# Minibinder mutations against a protein related to deoxyribodipyrimidine photolyase

The target was a protein related to deoxyribodipyrimidine photolyase, from Gammaproteobacteria.

Target sequence: MELRLILGDQLNAAHSWFKQVDPEVIYLIAELRQETDYVVHHLQKVCAFFLAMQRFAEALQQAGHRVEYLTLDQTRDHADLTALLHHCIQQYSITRFSYQLPDEYRLDQQLVRFCDTVKDRLTVKAVDTEHFITPRDAWQHLPNHRMEFFIANSASSKRF

Starting binder sequence: MKFSREQKKKIVNALFEDMFDLLEDLFEEYEDGDDEDDEEEFMEEMTEIMSIYFSIAINLMASN

The two are predicted to dock like this:
Amino acid sequence: MELRLILGDQLNAAHSWFKQVDPEVIYLIAELRQETDYVVHHLQKVCAFFLAMQRFAEALQQAGHRVEYLTLDQTRDHADLTALLHHCIQQYSITRFSYQLPDEYRLDQQLVRFCDTVKDRLTVKAVDTEHFITPRDAWQHLPNHRMEFFIANSASSKRF
Amino acid sequence: MKFSREQKKKIVNALFEDMFDLLEDLFEEYEDGDDEDDEEEFMEEMTEIMSIYFSIAINLMASN
Repeated sequence: MELRLILGDQLNAAHSWFKQVDPEVIYLIAELRQETDYVVHHLQKVCAFFLAMQRFAEALQQAGHRVEYLTLDQTRDHADLTALLHHCIQQYSITRFSYQLPDEYRLDQQLVRFCDTVKDRLTVKAVDTEHFITPRDAWQHLPNHRMEFFIANSASSKRF
Repeated sequence: MKFSREQKKKIVNALFEDMFDLLEDLFEEYEDGDDEDDEEEFMEEMTEIMSIYFSIAINLMASN
């Protein structure tokens, strides 16, 4: 079994991982308490990531992929991402672990250190995110009047 | 990933409904806290939320 970690800013349906259903692969998407404890993130931004992650997991499942989606309630007893990964590896008898390269430095270092602790027991692999459009680039690809339209409609109506 | 155009449309609609609900909550919080918040912080947070959902939607539409 291969465990493939998908992070909250890696919700890319066009990624090569998802082109074919592989019964030997489990995708892991998890809501972590550490994301709610960061003072640099607004609560709505954290909620935005969690809701987007839930929708993406549902989409992968509808396409036939095996997905383990873990809520805050299910991850509460794990201290951090590393503790959760050790638990999942044991639970599913994982022999291969893969992740997409994070954009954030501290998370990248956390995953590198984790992989160093397990690389003598597991095959580990880091792959490119293959973003067609990243979250930070998406704004730059929309016409200004379309952005103004979305802002005006969200302030006056929830039906769009 | 292989989605029909109809499936993509349903997923995109659900994503944008979630996005608009979050933006409405953010706008209401901005209005309630006028003395403590500034417009720059509101605009930055709104842009970040929209960027998350637009990225997912665009990549979904680009998928085969």

All structures and changes in binding were computed predictions, not laboratory measurements.

## Variant 1: p.Phe16Lys

The mutation p.Phe16Lys, in the binder's first helix, decreased predicted affinity. Neither the aromatic ring nor the positively charged lysine made a persistent contact with the target, so the contacts did not explain the loss. The starting design remained the current lead.

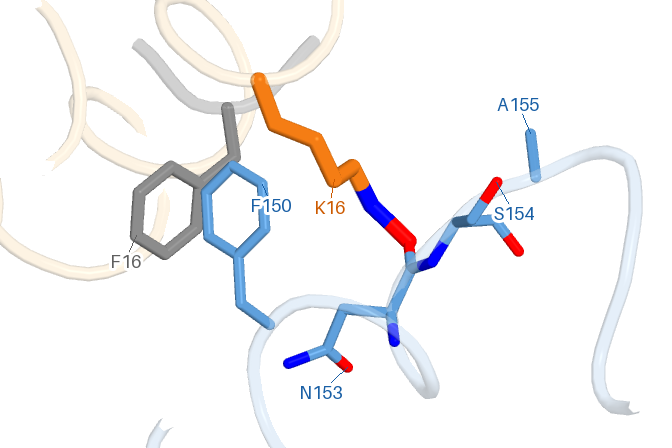
The p.Phe16Lys site, with the old side chain in gray, the new one in orange, and target Phe150, Asn153, Ser154 and Ala155 in blue. Throughout, dashed lines are the polar contacts of just the one model drawn; only those that persist from model to model count as bonds in the text.

## Variant 2: p.Leu26His

Predicted binding was much weaker with p.Leu26His, also in the first helix. Binder Leu26 had rested against target Gln44, whereas the variant could not be placed reliably on the target. A flat, polar imidazole may have been a poor substitute for leucine's nonpolar branches. Leucine was kept.

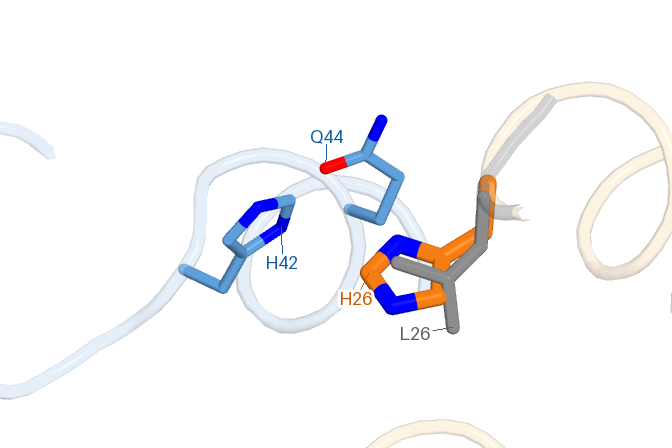
The p.Leu26His variant laid onto the earlier design's pose, with target His42 and Gln44.

## Variant 3: p.Ile52Tyr

In the binder's second helix, p.Ile52Tyr was predicted to be harmful and was dropped. Isoleucine had made a hydrophobic contact with target Phe49. Tyrosine found no lasting partner and the binder adopted a different pose, suggesting that the larger ring did not fit the original arrangement.

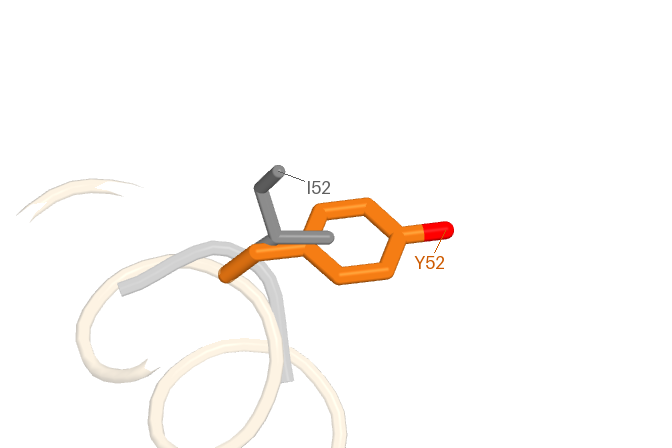
The p.Ile52Tyr site, with the old binder laid onto the new pose and no target residue near enough to draw.

## Variant 4: p.Phe54Tyr

Predicted affinity decreased sharply with p.Phe54Tyr in the second helix. Binder Phe54 had lain against target Leu142, Met147 and Phe150. The variant bound in another pose, with the tyrosine against target Leu11, Ala52, Arg55 and Phe56. Burying a hydroxyl without a hydrogen-bond partner is costly, which may have disfavored the original nonpolar patch. The current lead was unchanged.

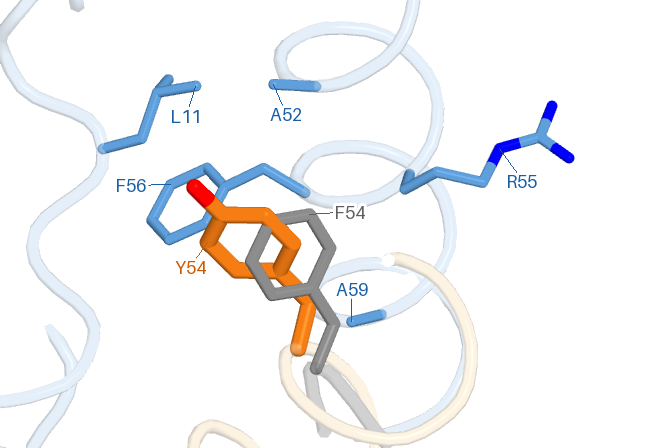
The p.Phe54Tyr site with target Leu11, Ala52, Arg55, Phe56 and Ala59, the old binder superposed on the new pose.

## Variant 5: p.Thr47Ser

The second-helix mutation p.Thr47Ser was predicted to be harmless but brought no gain, and it was not adopted. Threonine had leaned on target Trp139, while serine, which lacks its methyl group, only grazed that ring. The contact apparently contributed little.

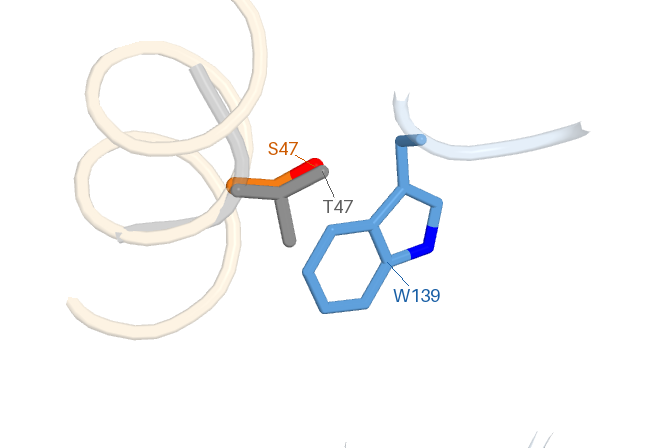
The p.Thr47Ser site beside target Trp139.

## Variant 6: p.Glu45Met

Predicted affinity increased with p.Glu45Met in the second helix, and this variant became the current lead. Glutamate had touched target His42; methionine kept that contact and also reached target Lys45, although binder Ile49 lost its contact with target Gln44. A flexible, uncharged side chain can lie along the hydrocarbon part of a lysine and sheds water more easily than a carboxylate, which may account for the gain.

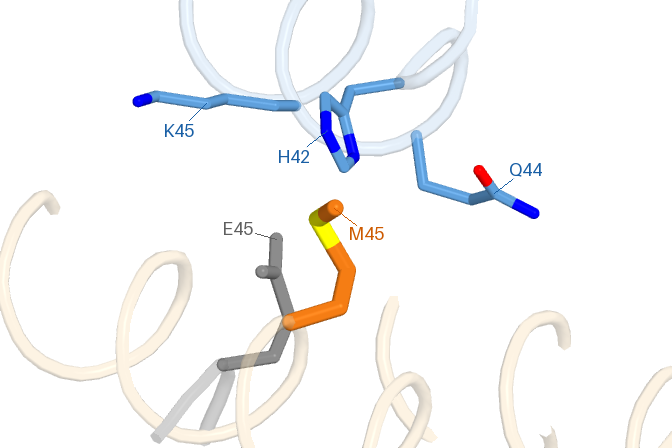
The p.Glu45Met site with target His42, Gln44 and Lys45.

## Variant 7: p.Met45Phe

At the same position, p.Met45Phe made predicted binding far weaker. Methionine had fitted against target His42 and Lys45, but phenylalanine left the binder's placement uncertain. Hydrophobicity alone therefore seemed insufficient: a rigid ring probably could not adapt as the slender methionine had. Binder Met45 was carried forward.

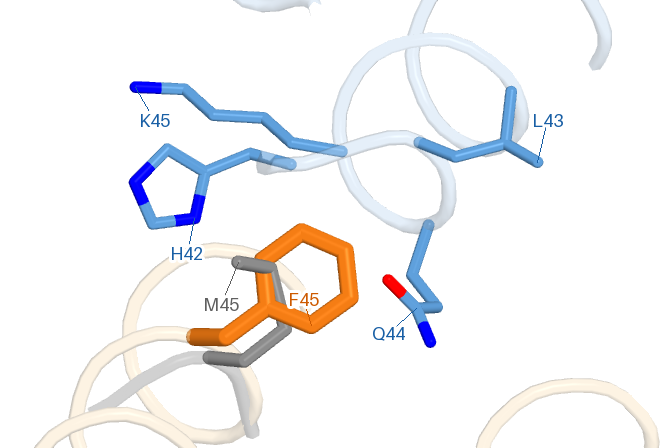
The p.Met45Phe variant laid onto the earlier pose, with target His42, Leu43, Gln44 and Lys45.

## Variant 8: p.Ile52Val

Shortening a second-helix side chain with p.Ile52Val decreased predicted affinity. Isoleucine had reached target Phe49, whereas valine held no consistent contact and the binder sat differently. Together with the tyrosine variant, this suggested a narrow size preference at binder position 52. Isoleucine stayed.

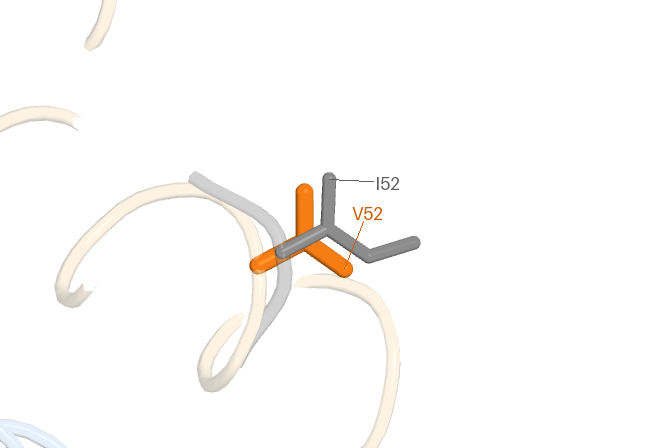
The p.Ile52Val site, with the old binder laid onto the new pose and no target residue within drawing distance.

## Variant 9: p.Tyr53Phe

The mutation p.Tyr53Phe, in the second helix, was predicted to be helpful and joined Met45 in the current lead. Tyrosine had covered target Ala48 and Ala52 and hydrogen-bonded to their backbone. Phenylalanine gave up the hydrogen bonding but still covered both alanines.

The pose shifted, and binder Met1 gained a backbone hydrogen bond with target Ala13 and packing against target Phe18 and Phe56. Removing the hydroxyl may have let the ring settle on the small nonpolar side chains in a way that better seated the binder's N-terminus.

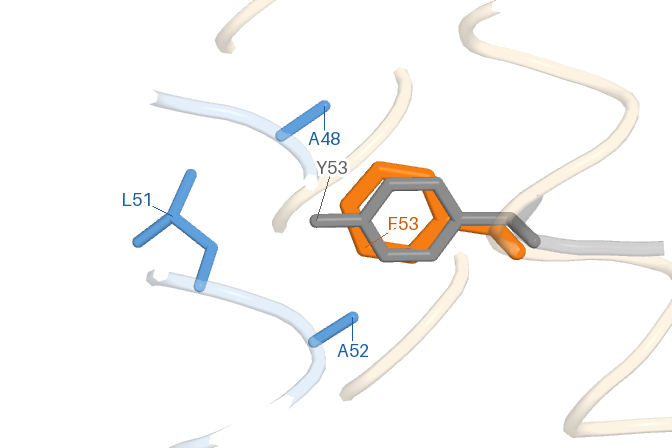
The p.Tyr53Phe site with target Ala48, Leu51 and Ala52.

## Variant 10: p.Phe27Tyr

Predicted binding was essentially unchanged by p.Phe27Tyr in the first helix. Neither ring engaged the target persistently, so the added hydroxyl presumably had little to help or disturb. The mutation was not carried forward.

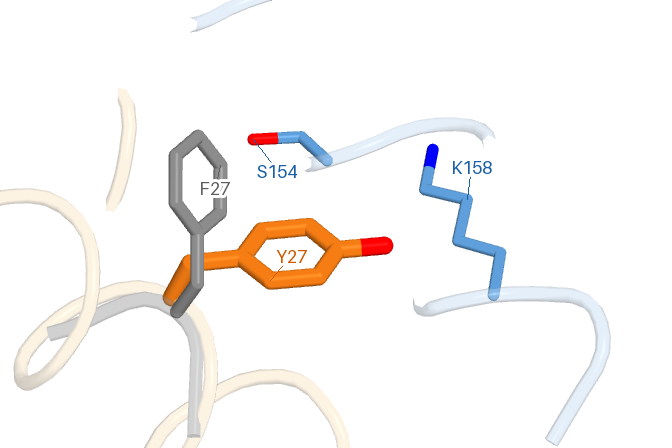
The p.Phe27Tyr site with target Ser154 and Lys158, the old binder superposed on the new pose.

## Variant 11: p.Glu29Pro

A large decrease in predicted affinity followed p.Glu29Pro in the first helix. Glutamate had hydrogen-bonded to target Gln44, and proline offered no stable contact in return. As the pose shifted, binder Met1 lost its bond to target Ala13 and its contact with target Phe56, while binder Asn59 traded a hydrogen bond to target Asn12 for one to the backbone of target Ile133. Proline lacks a backbone amide hydrogen and may also have disturbed the helix. Glutamate was retained.

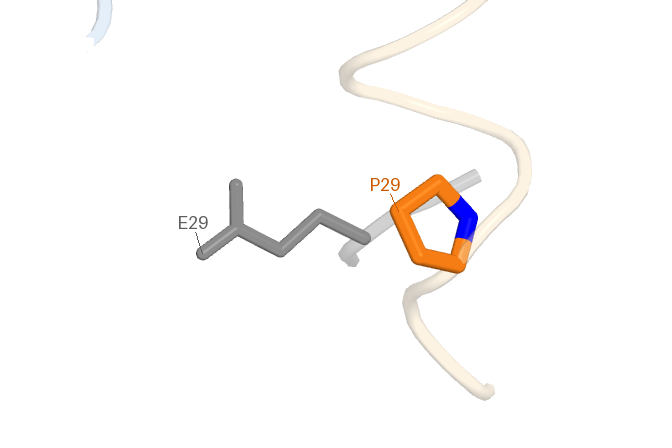
The p.Glu29Pro site, with the old binder laid onto the new pose and no target residue close enough to show.

## Variant 12: p.Ile49Phe

In the second helix, p.Ile49Phe was predicted to be very harmful and was discarded. Binder Ile49 had sat against target Ala48, but no dependable binding arrangement emerged for the variant. Alanine lets a neighboring helix approach closely, so there may have been too little room for a ring here.

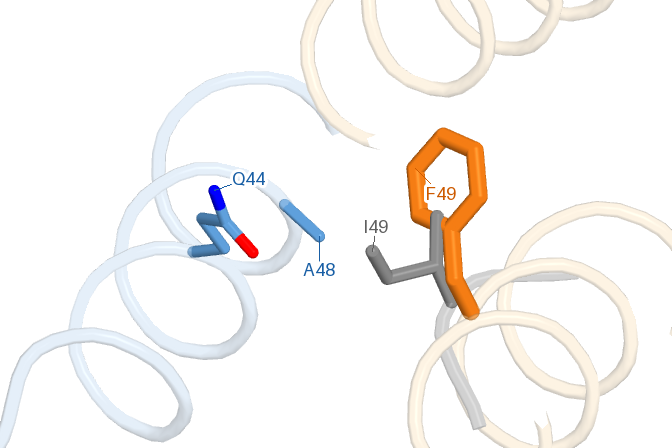
The p.Ile49Phe variant laid onto the earlier pose, with target Gln44 and Ala48.

## Variant 13: p.Ala14Asp

The first-helix mutation p.Ala14Asp left predicted affinity about the same. Aspartate preserved alanine's contact with target Arg55 and added a salt bridge to it, while binder Phe54 picked up a contact with target Phe150. The new ion pair may have only repaid the cost of stripping water from the charge, especially as binder Asp18 was already available to pair with that arginine. The current lead kept alanine.

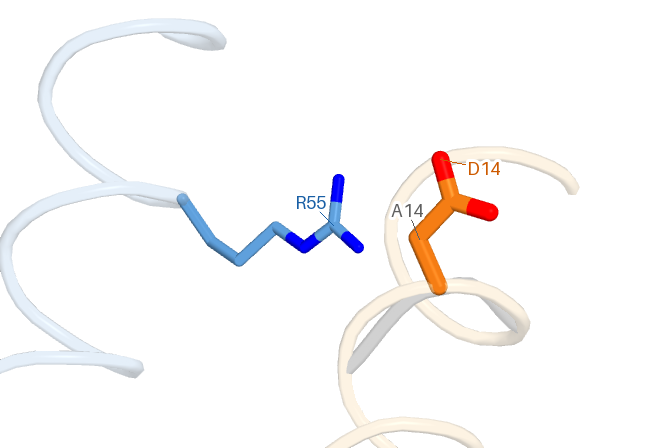
The p.Ala14Asp site with target Arg55, the old binder superposed on the new pose.

## Variant 14: p.Ser63Ala

Predicted binding was weaker with p.Ser63Ala, in the binder's C-terminal loop. Serine had touched target Ala13 and Ala14, whereas alanine reached only the former. The pose shifted, and binder Met1 lost its packing against target Ala13 and its backbone hydrogen bonds with target Ala13 and Phe18. Serine, which was kept, may have helped seat both ends of the binder around this target loop.

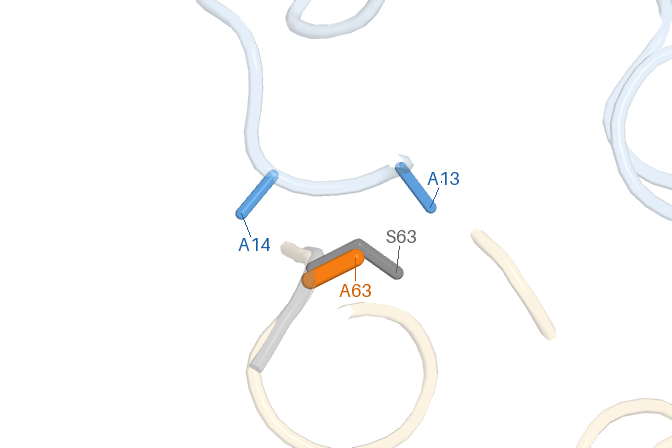
The p.Ser63Ala site with target Ala13 and Ala14, the old binder laid onto the new pose.

## Variant 15: p.Ile52Val

Repeated in the current lead, which now carried Phe53, p.Ile52Val greatly decreased predicted affinity and was again rejected. This time valine retained the contact with target Phe49. Elsewhere, binder Met50 and Phe54 gained contacts with target Ile151 and Phe150, respectively, but hydrogen bonds were lost between binder Met1 and target Ala13 and between binder Asn59 and target Asn12. Merely touching target Phe49 seemed insufficient; isoleucine's exact shape may have aligned the wider interface.

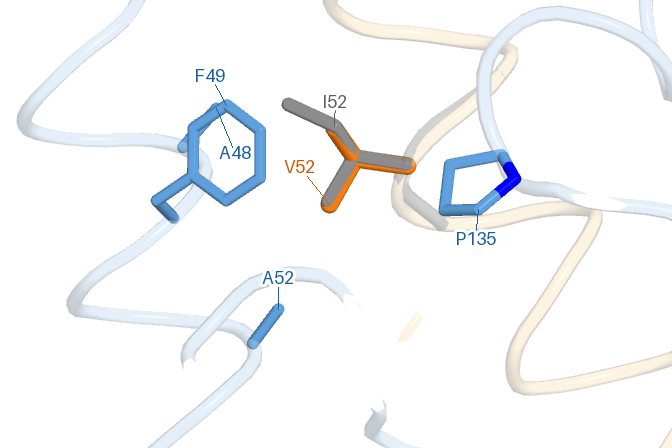
The p.Ile52Val site with target Ala48, Phe49, Ala52 and Pro135, the old binder superposed on the new pose.

## Variant 16: p.Ile49Thr

With p.Ile49Thr in the second helix, predicted binding was much weaker. Threonine only brushed target Ala48, where isoleucine had rested. In the shifted pose, binder Ser55 engaged target Ile133 and Pro135, and binder Ile58 met target Ile133, but binder Met1 lost its hold on target Ala13 and Phe56. Since both a bulky ring and a smaller polar residue had fared badly, the position appeared to need a medium-sized nonpolar side chain. Isoleucine was retained.

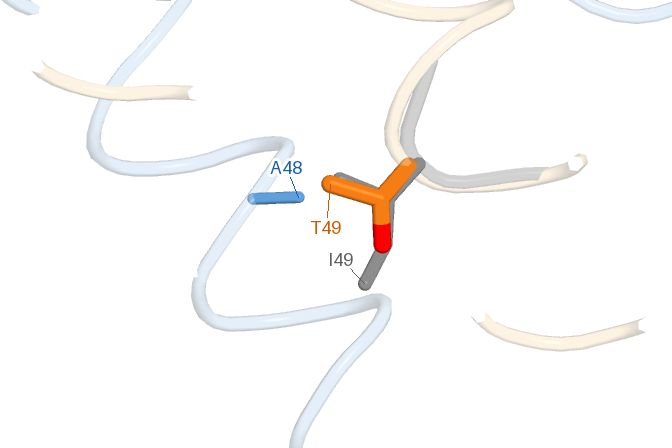
The p.Ile49Thr site with target Ala48, the old binder laid onto the new pose.

## Variant 17: p.Phe53Val

The second-helix mutation p.Phe53Val was predicted to be severely harmful and was not kept. Phenylalanine had spanned target Ala48 and Ala52, whereas the valine variant had no well-defined position on the target. Both aromatic residues at this position had covered these alanines, a helical turn apart, and valine was probably too short to do so.

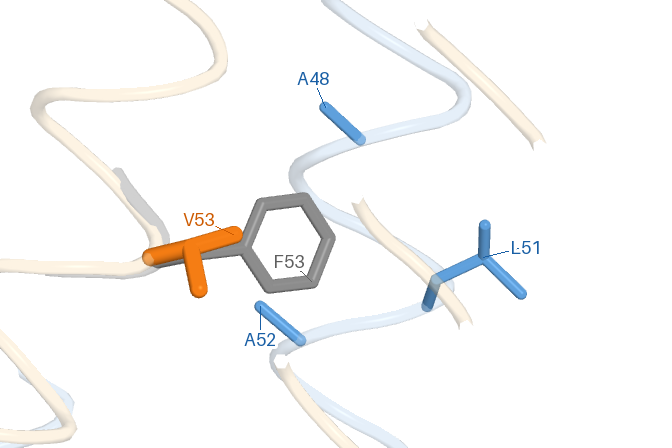
The p.Phe53Val variant laid onto the earlier pose, with target Ala48, Leu51 and Ala52.

## Final design

The best design was variant 9, which combined p.Glu45Met and p.Tyr53Phe. Its predicted binding was far stronger than that of the starting design, and its interface was modelled with confidence.

Final binder sequence: MKFSREQKKKIVNALFEDMFDLLEDLFEEYEDGDDEDDEEEFMEMMTEIMSIFFSIAINLMASN

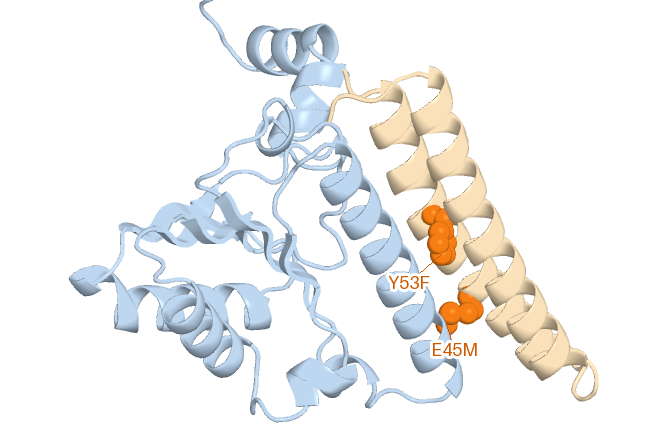
The whole final complex, with the target in pale blue, the binder in pale orange and the side chains changed from the start as orange spheres.

## What the predictions favored

The predictions favored a closely fitted nonpolar face on the binder's second helix. This meant flexible methionine at position 45 against target Lys45, isoleucines at 49 and 52 against target Ala48 and Phe49, and a ring without a hydroxyl at 53 over target Ala48 and Ala52.

Around that core, they favored keeping binder Leu26 and Glu29 beside target Gln44, and binder Ser63 beside target Ala13 and Ala14. Backbone bonding between binder Met1 and target Ala13 appeared with one improvement and vanished in several variants with weaker predicted binding. Salt bridges joined binder Asp18 to target Arg55 and binder Glu48 to target Lys45. None of binder Met1, Asp18 and Glu48 was mutated, so their importance remained an inference.

The binder changes to avoid, by these predictions, were rings at 45, 49 and 52, smaller side chains at 49 and 52, valine at 53, histidine at 26, proline at 29 and alanine at 63. Lysine at 16 and tyrosine at 54 were also disfavored, although neither position held a steady contact in the final complex. An extra salt bridge to target Arg55 brought no predicted gain; the improvements came from well-fitted nonpolar side chains facing the target helix that carries Lys45, Ala48 and Ala52.